# Fitting a minibinder to a sigma-70 region 2 domain protein

How does a small protein cover exposed aromatic and aliphatic side chains when arginines and lysines lie among them? Burying nonpolar surface is favorable, but burying a charge without a partner is costly. That is the problem posed by this site on an RNA polymerase sigma-70 region 2 domain-containing protein from Mucilaginibacter.

Target sequence: MKIYPAGTRISDADLCPLIRCDEKKGAGMLYDAYANFLFLNIMRKVQNRELAERLLEETFKKVWHSIPDYKINKERIYTWMKAIADDLAKHALSQLNK

Starting 71-residue minibinder: SLEEEMKEIIKALLKIGIKILKELKKRIREEAKGILSEEEIDELLDALEELLVEEFFKQVEKVEEAFEALQ

The predicted pose of the binder on its target:
Amino acid sequence: MKIYPAGTRISDADLCPLIRCDEKKGAGMLYDAYANFLFLNIMRKVQNRELAERLLEETFKKVWHSIPDYKINKERIYTWMKAIADDLAKHALSQLNK
Amino acid sequence: SLEEEMKEIIKALLKIGIKILKELKKRIREEAKGILSEEEIDELLDALEELLVEEFFKQVEKVEEAFEALQ
């Protein structure tokens, strides 16, 4: 199965296994598809490998906690996950600068 | 001279870095095609370039420090 390009939305049927029907398989699919792209963006922001690894883990924990709130018709799932990662990275950097 | 040897090492690092950057951009574009939008891909490749440029300068600094220690 391939996730559709930016001009098409992931169908509700494709999202169901990620959210409600098979949480382990759904978590693995999201991680396999997106973790490397998210990590690269986090690394660019924090420029610290150990912190970026922790933030990536926290990102996926928050993604799982928040996925019932994800609205497939409003934004792409990558954009939504990246916003979570960006927020966590900004917060982490603000704590270092105090 | 020692300075000339340092400059040749730095030049070699630059050539390797450019080749690595080109290869990684190609592979990331291939892996992201159909998953990320073209705009998202472009942002990701910019992030990669920034990381590799930063790594290049770190390696140059290490080379300069090593040659300074030999003097």

All structures and binding changes here come from a computational model that judges predicted interfaces; none is measured.

The binder meets the target with two helices and their connecting loop. Every substitution is in the binder, and each mutant is made from and compared with the baseline, the best design so far.

## 1. Alanine 47 to lysine

Changing alanine 47 to lysine gives a weaker predicted binder than the baseline. Ala47, in the second helix, rests against target Arg44. The mutant has no reliable pose, perhaps because lysine brings like charges together.

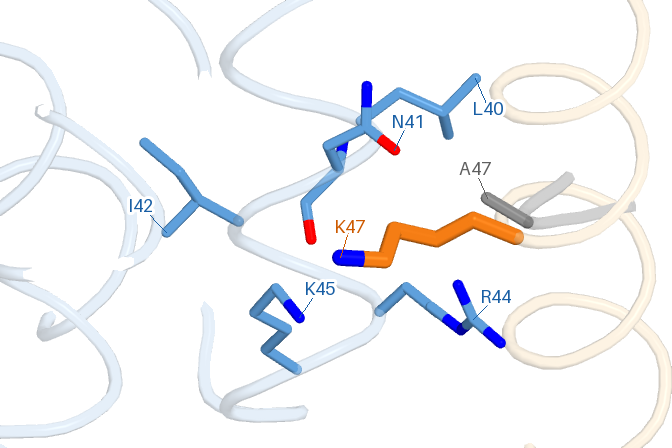
Alanine 47 to lysine, laid onto the earlier pose near target Leu40 and Arg44, with the old side chain gray, the new one orange and target residues blue. Here and below, any dashes link polar atoms that lie close in one sampled model; only those that persist from model to model count as bonds in the text.

## 2. Leucine 51 to histidine

The leucine 51 to histidine mutant is predicted to perform worse than the baseline. Leu51, further along that helix, touches target Leu40, Met43 and Arg44. Histidine leaves the placement uncertain and may be too polar for this largely greasy patch.

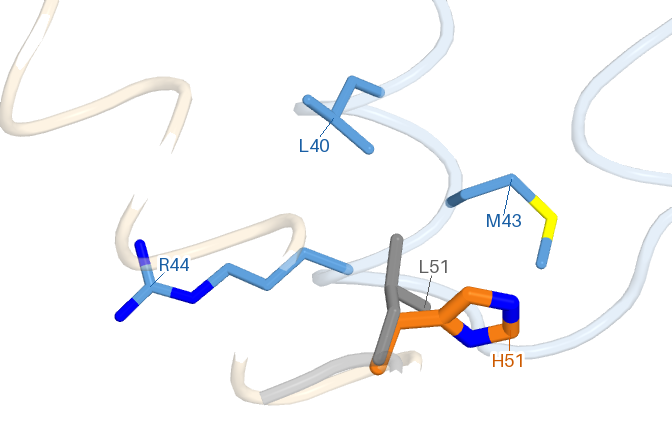
Leucine 51 to histidine, laid onto the earlier pose near target Leu40, Met43 and Arg44.

## 3. Glutamate 31 to arginine, leucine 48 to glutamate

Together, glutamate 31 to arginine and leucine 48 to glutamate reduce predicted engagement. Glu31, in the first helix, only grazes target Phe37, while Leu48, in the second, lies against target Leu40. No dependable pose emerges, and either substitution could be responsible.

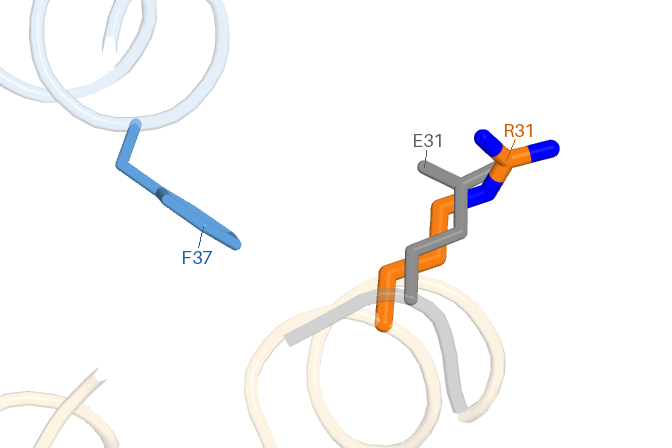
Glutamate 31 to arginine, with target Phe37.

## 4. Leucine 51 to tyrosine

With leucine 51 changed to tyrosine, predicted affinity is far higher. Tyr51 keeps target Leu40 and Met43 and trades Arg44 for Phe39, suggesting that a large ring covers this patch better.

The pose also shifts. Binder Glu43 gains a salt bridge to target Lys82, and binder Ala47 reaches target Leu40. Binder Ile35 leaves target Phe37, and both it and binder Glu40 lose their polar links to target Arg76. This mutant becomes the baseline.

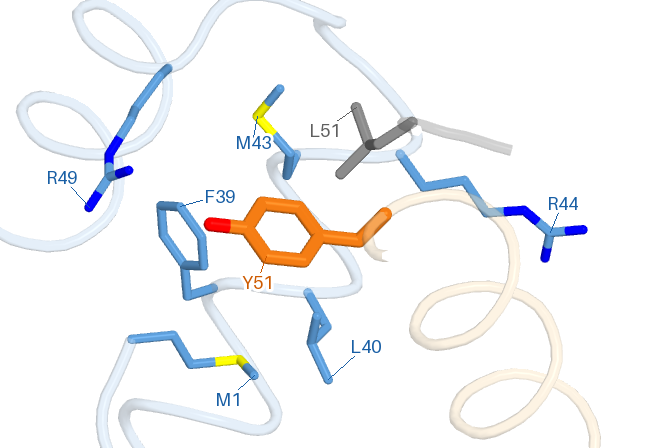
Leucine 51 to tyrosine, with target Phe39, Leu40, Met43 and Arg44.

## 5. Leucine 36 to phenylalanine

Changing leucine 36 to phenylalanine yields a far weaker predicted binder. Leu36, in the loop, nestles against target Phe37 and Tyr78. The mutant cannot be placed with confidence, which suggests that shape matters here as well as hydrophobicity.

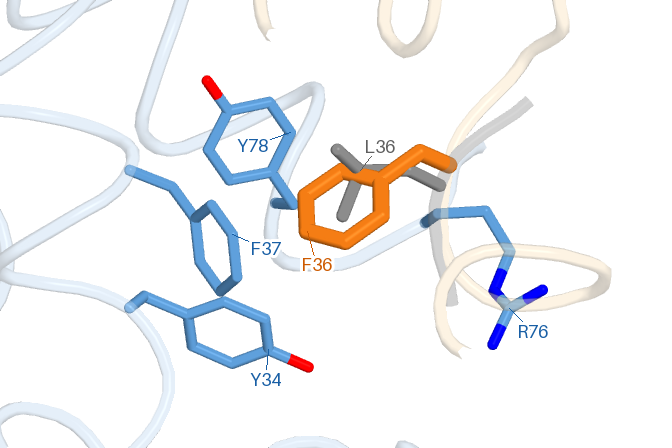
Leucine 36 to phenylalanine, with target Tyr34, Phe37 and Tyr78.

## 6. Tyrosine 51 to arginine

The tyrosine 51 to arginine mutant is predicted to fare far worse than the baseline. Its pose is unresolved. Arginine has length, but its charged tip is probably a poor replacement for a ring against target Phe39, Leu40 and Met43.

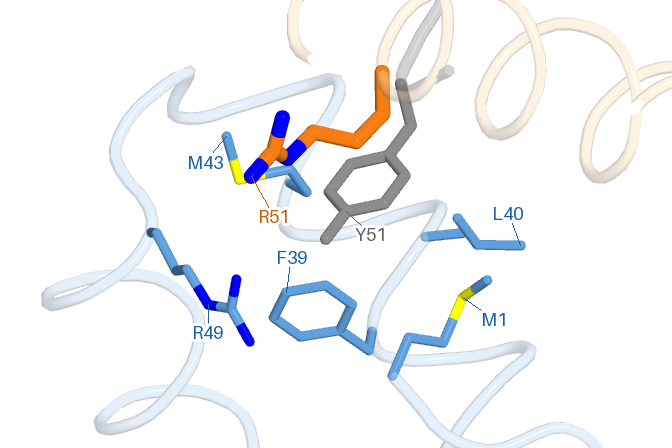
Tyrosine 51 to arginine, laid onto the earlier pose near target Phe39, Leu40 and Met43.

## 7. Leucine 24 to arginine, leucine 44 to alanine

Leucine 24 to arginine with leucine 44 to alanine leaves predicted engagement about the same. Position 24, in the first helix, has no lasting target contact either way. In the second helix, Ala44 only brushes target Phe37 and Leu40, which leucine covers. That packing seems dispensable, at least in this pairing. The baseline stays.

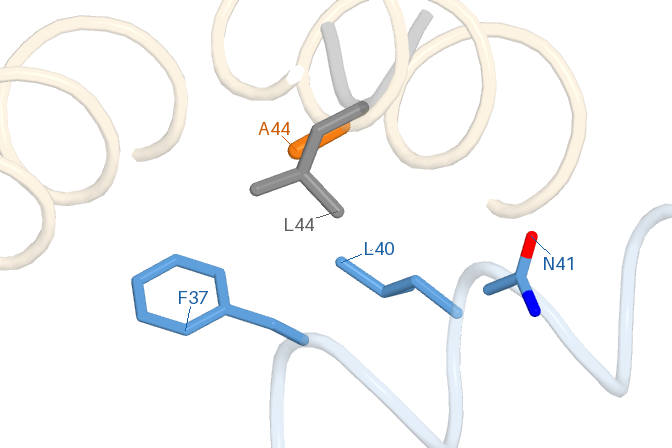
Leucine 44 to alanine, with target Phe37, Leu40 and Asn41.

## 8. Glutamate 43 to serine, alanine 47 to arginine

With glutamate 43 changed to serine and alanine 47 to arginine, predicted affinity is lower. In an altered pose, neither second-helix position holds onto the target: the salt bridge to target Lys82 goes, as does packing against target Leu40 and Arg44. Either loss could matter.

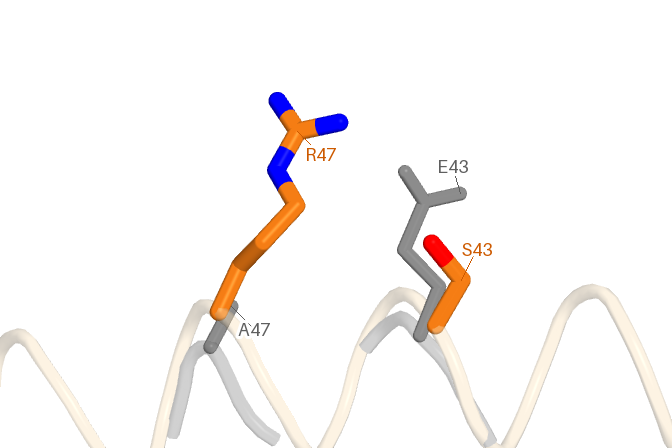
Glutamate 43 to serine and alanine 47 to arginine, with the old binder laid onto the new pose and no target residue near enough to draw.

## 9. Isoleucine 35 to lysine, alanine 47 to tyrosine

Combining isoleucine 35 to lysine with alanine 47 to tyrosine gives a predicted binder about as effective as the baseline. In the loop, Lys35 keeps contact with target Tyr34 and hydrogen-bonds to the target Ala33 backbone. Tyr47 retains target Leu40 and Arg44 and adds Met43, including a backbone hydrogen bond.

However, binder Leu48, Glu50 and Tyr51 lose packing against target Leu40, Arg44 and Phe39, respectively. Gains and losses may cancel, and neither substitution is kept.

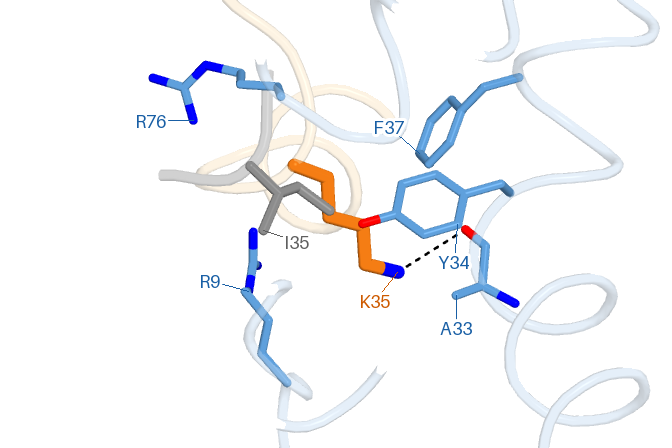
Isoleucine 35 to lysine, with target Ala33 and Tyr34.

## 10. Glutamate 43 to lysine

The glutamate 43 to lysine mutant is predicted to perform far worse. No settled pose is found. Reversing the charge plausibly turns the salt bridge with target Lys82 into repulsion.

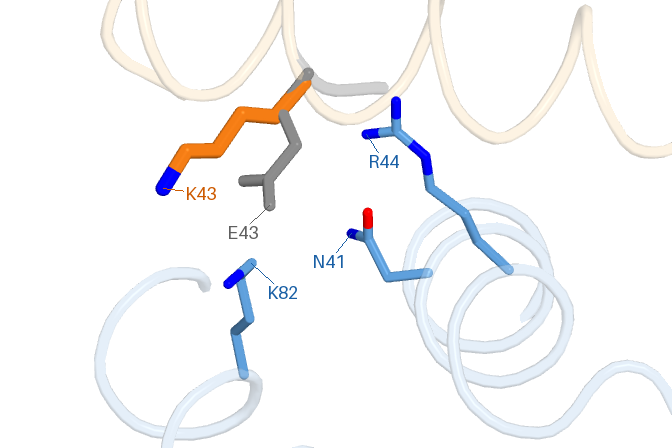
Glutamate 43 to lysine, laid onto the earlier pose near target Arg44 and Lys82.

## 11. Leucine 36 to lysine

Changing leucine 36 to lysine sharply reduces predicted engagement. The model cannot seat this mutant reliably. Target Phe37 and Tyr78, which the leucine touches, probably offer too little compensation for stripping water from a charge.

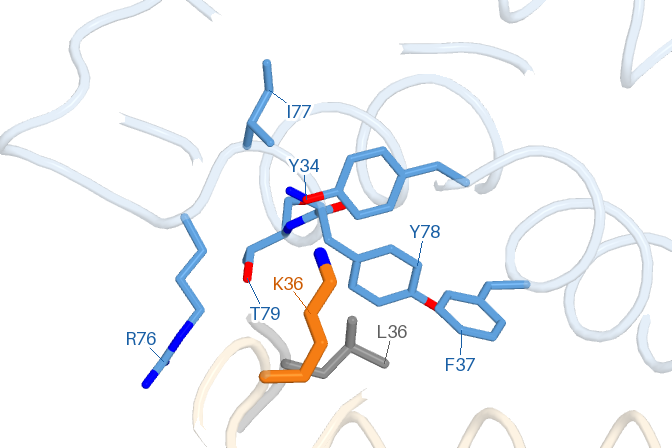
Leucine 36 to lysine, laid onto the earlier pose near target Phe37 and Tyr78.

## 12. Leucine 48 to glutamate

With leucine 48 changed to glutamate, predicted affinity is far lower. The pose is uncertain, likely because a carboxylate replaces a nonpolar partner for target Leu40. This substitution alone could account for mutant 3, although the baseline has since changed.

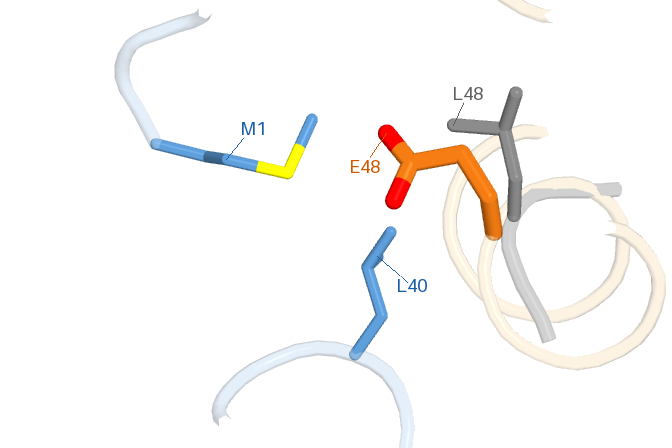
Leucine 48 to glutamate, laid onto the earlier pose near target Met1 and Leu40.

## 13. Glycine 17 to alanine, leucine 24 to asparagine

Glycine 17 to alanine with leucine 24 to asparagine makes a stronger predicted binder. Neither first-helix position has a persistent target contact beforehand. Asn24 now hydrogen-bonds to the target Tyr4 backbone, while Ala17 stays out of contact but may steady the helix, as alanine often does. The credit cannot be divided, and both enter the baseline.

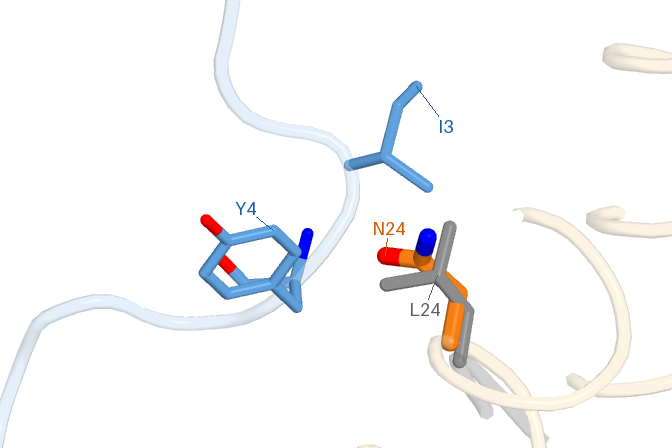
Leucine 24 to asparagine, with target Ile3 and Tyr4.

## 14. Leucine 44 to isoleucine, aspartate 46 to tyrosine

The mutant with leucine 44 to isoleucine and aspartate 46 to tyrosine is predicted to do worse than the baseline. Ile44 keeps target Phe37 and Leu40 and adds Asn41. Nearby, Tyr46 leans on target Arg44, which the aspartate scarcely reaches. But binder Glu50 loses its packing and salt bridge with that arginine, possibly outweighing the new contacts.

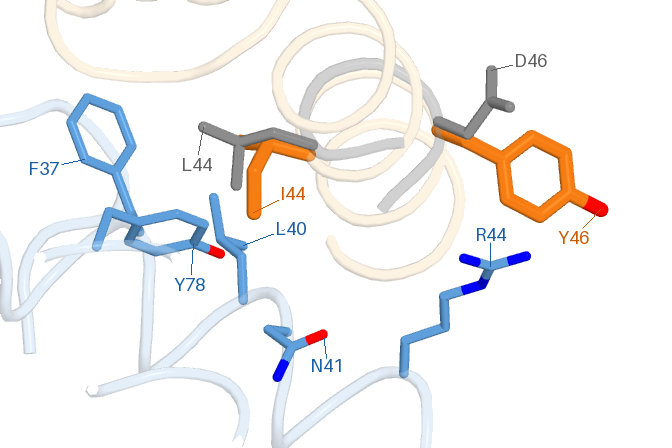
Leucine 44 to isoleucine and aspartate 46 to tyrosine, with target Phe37, Leu40, Asn41 and Arg44.

## 15. Glutamate 40 to tyrosine

Changing glutamate 40 to tyrosine greatly reduces predicted engagement. Glu40, in the second helix, lies against target Tyr78 and hydrogen-bonds to Thr79. The mutant has no trustworthy pose; a bulky ring may be unable to reproduce that arrangement.

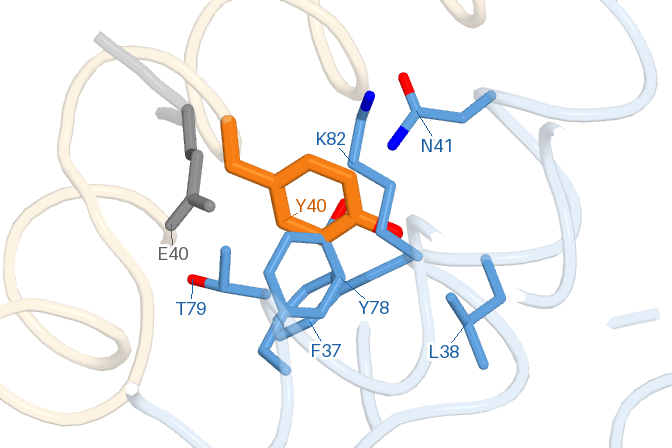
Glutamate 40 to tyrosine, laid onto the earlier pose near target Tyr78, Thr79 and Lys82.

## 16. Isoleucine 35 to asparagine

With isoleucine 35 changed to asparagine, predicted affinity is higher. Ile35 rests against target Arg9 and Tyr34, whereas Asn35 hydrogen-bonds to Tyr34 and the target Ile10 backbone. A short amide seems well matched to these polar groups. This mutant becomes the baseline.

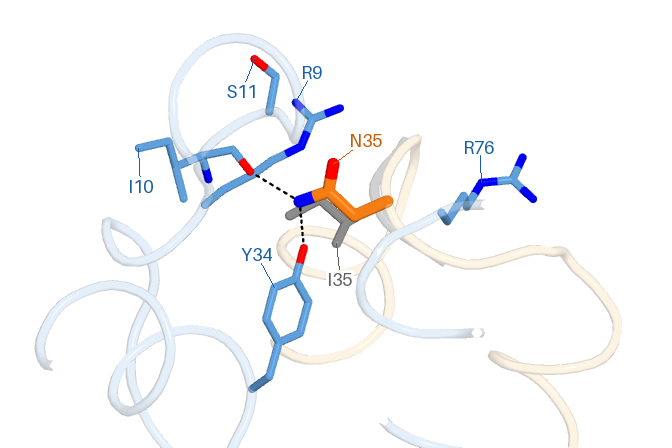
Isoleucine 35 to asparagine, with target Arg9, Ile10 and Tyr34.

## 17. Leucine 36 to phenylalanine, glutamate 40 to aspartate

Leucine 36 to phenylalanine with glutamate 40 to aspartate gives a far weaker predicted binder. Phe36 adds target Tyr34 to the leucine's contacts, and Asp40 keeps target Tyr78 and Thr79. Despite some gains elsewhere, binder Ala32 leaves target Phe37, binder Leu44 leaves target Leu40, and binder Asn35 loses its hydrogen bond to target Tyr34.

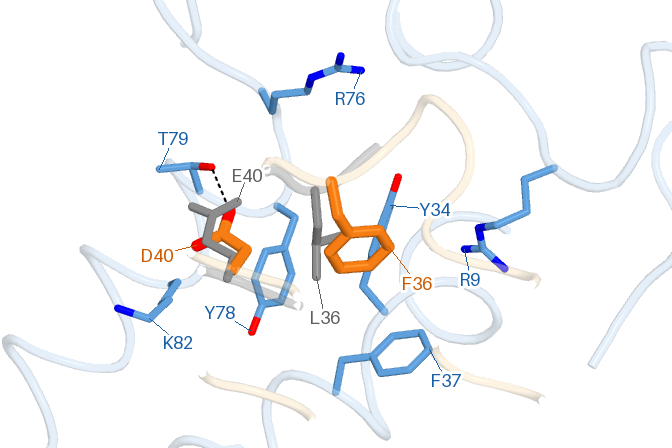
Leucine 36 to phenylalanine and glutamate 40 to aspartate, with target Tyr34, Phe37, Tyr78 and Thr79.

## 18. Leucine 36 to phenylalanine

On this baseline, leucine 36 to phenylalanine alone is predicted to perform worse. The ring touches target Tyr34, Phe37 and Tyr78, but binder Ile28 and Ala32 lose target Phe37, and binder Leu44 loses target Leu40. Its bulk may pry neighbors away. The larger drop in mutant 17 suggests that aspartate adds its own cost there.

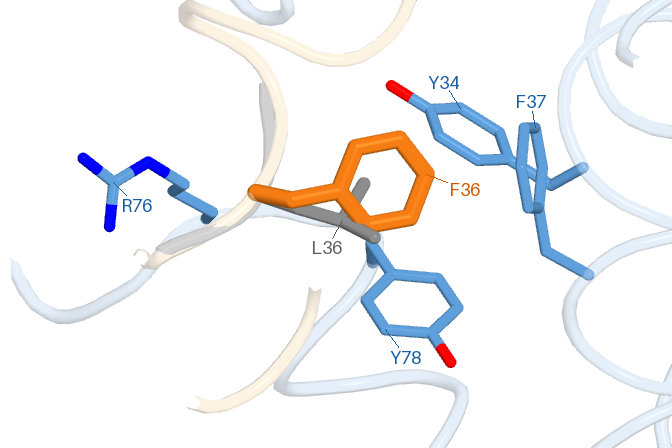
Leucine 36 to phenylalanine, with target Tyr34, Phe37, Arg76 and Tyr78.

## 19. Lysine 33 to glutamate

Changing lysine 33 to glutamate leaves predicted engagement comparable to the baseline. This loop residue hydrogen-bonds to target Arg9 through its own backbone either way, which may explain why its charge matters little. New first-helix contacts with target Tyr4 and Gly7 bring no clear benefit, and the baseline stays.

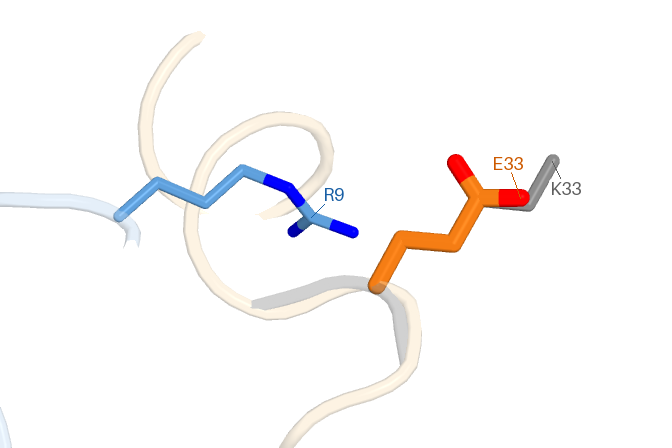
Lysine 33 to glutamate, with target Arg9.

## What this target wants from a binder

The best design is mutant 16, predicted to bind far better than the start. It carries glycine 17 to alanine, leucine 24 to asparagine, isoleucine 35 to asparagine and leucine 51 to tyrosine.

Final sequence: SLEEEMKEIIKALLKIAIKILKENKKRIREEAKGNLSEEEIDELLDALEEYLVEEFFKQVEKVEEAFEALQ

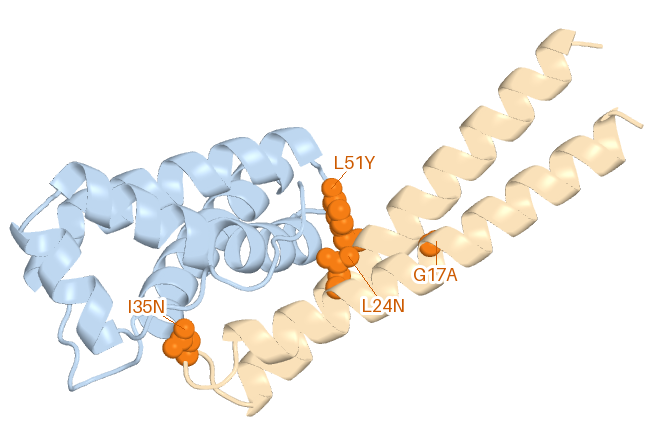
The final complex, with the target pale blue, the binder pale orange and side chains that differ from the start as orange spheres.

The predictions favor a nonpolar center: binder Leu36 against target Phe37 and Tyr78, binder Leu48 against target Leu40, and binder Tyr51 over target Phe39, Leu40 and Met43. In the confidently modelled final complex, that tyrosine also hydrogen-bonds to target Arg49 and the Met1 backbone.

Around this center, they favor matched polar groups: binder Glu40 for target Thr79, Glu43 for target Lys82, Asn35 for target Ile10 and Tyr34, and probably Glu50 for target Arg44. Binder Ala17 and Asn24 help as a pair, although the Asn24 hydrogen bond is not evident in the final interface.

On the binder, the predictions argue against the charges tried at 36, 48 and 51, histidine at 51, positive side chains at 43 and 47, and aromatic rings at 36 and 40. They favor new contacts that leave the neighboring packing and salt bridges intact.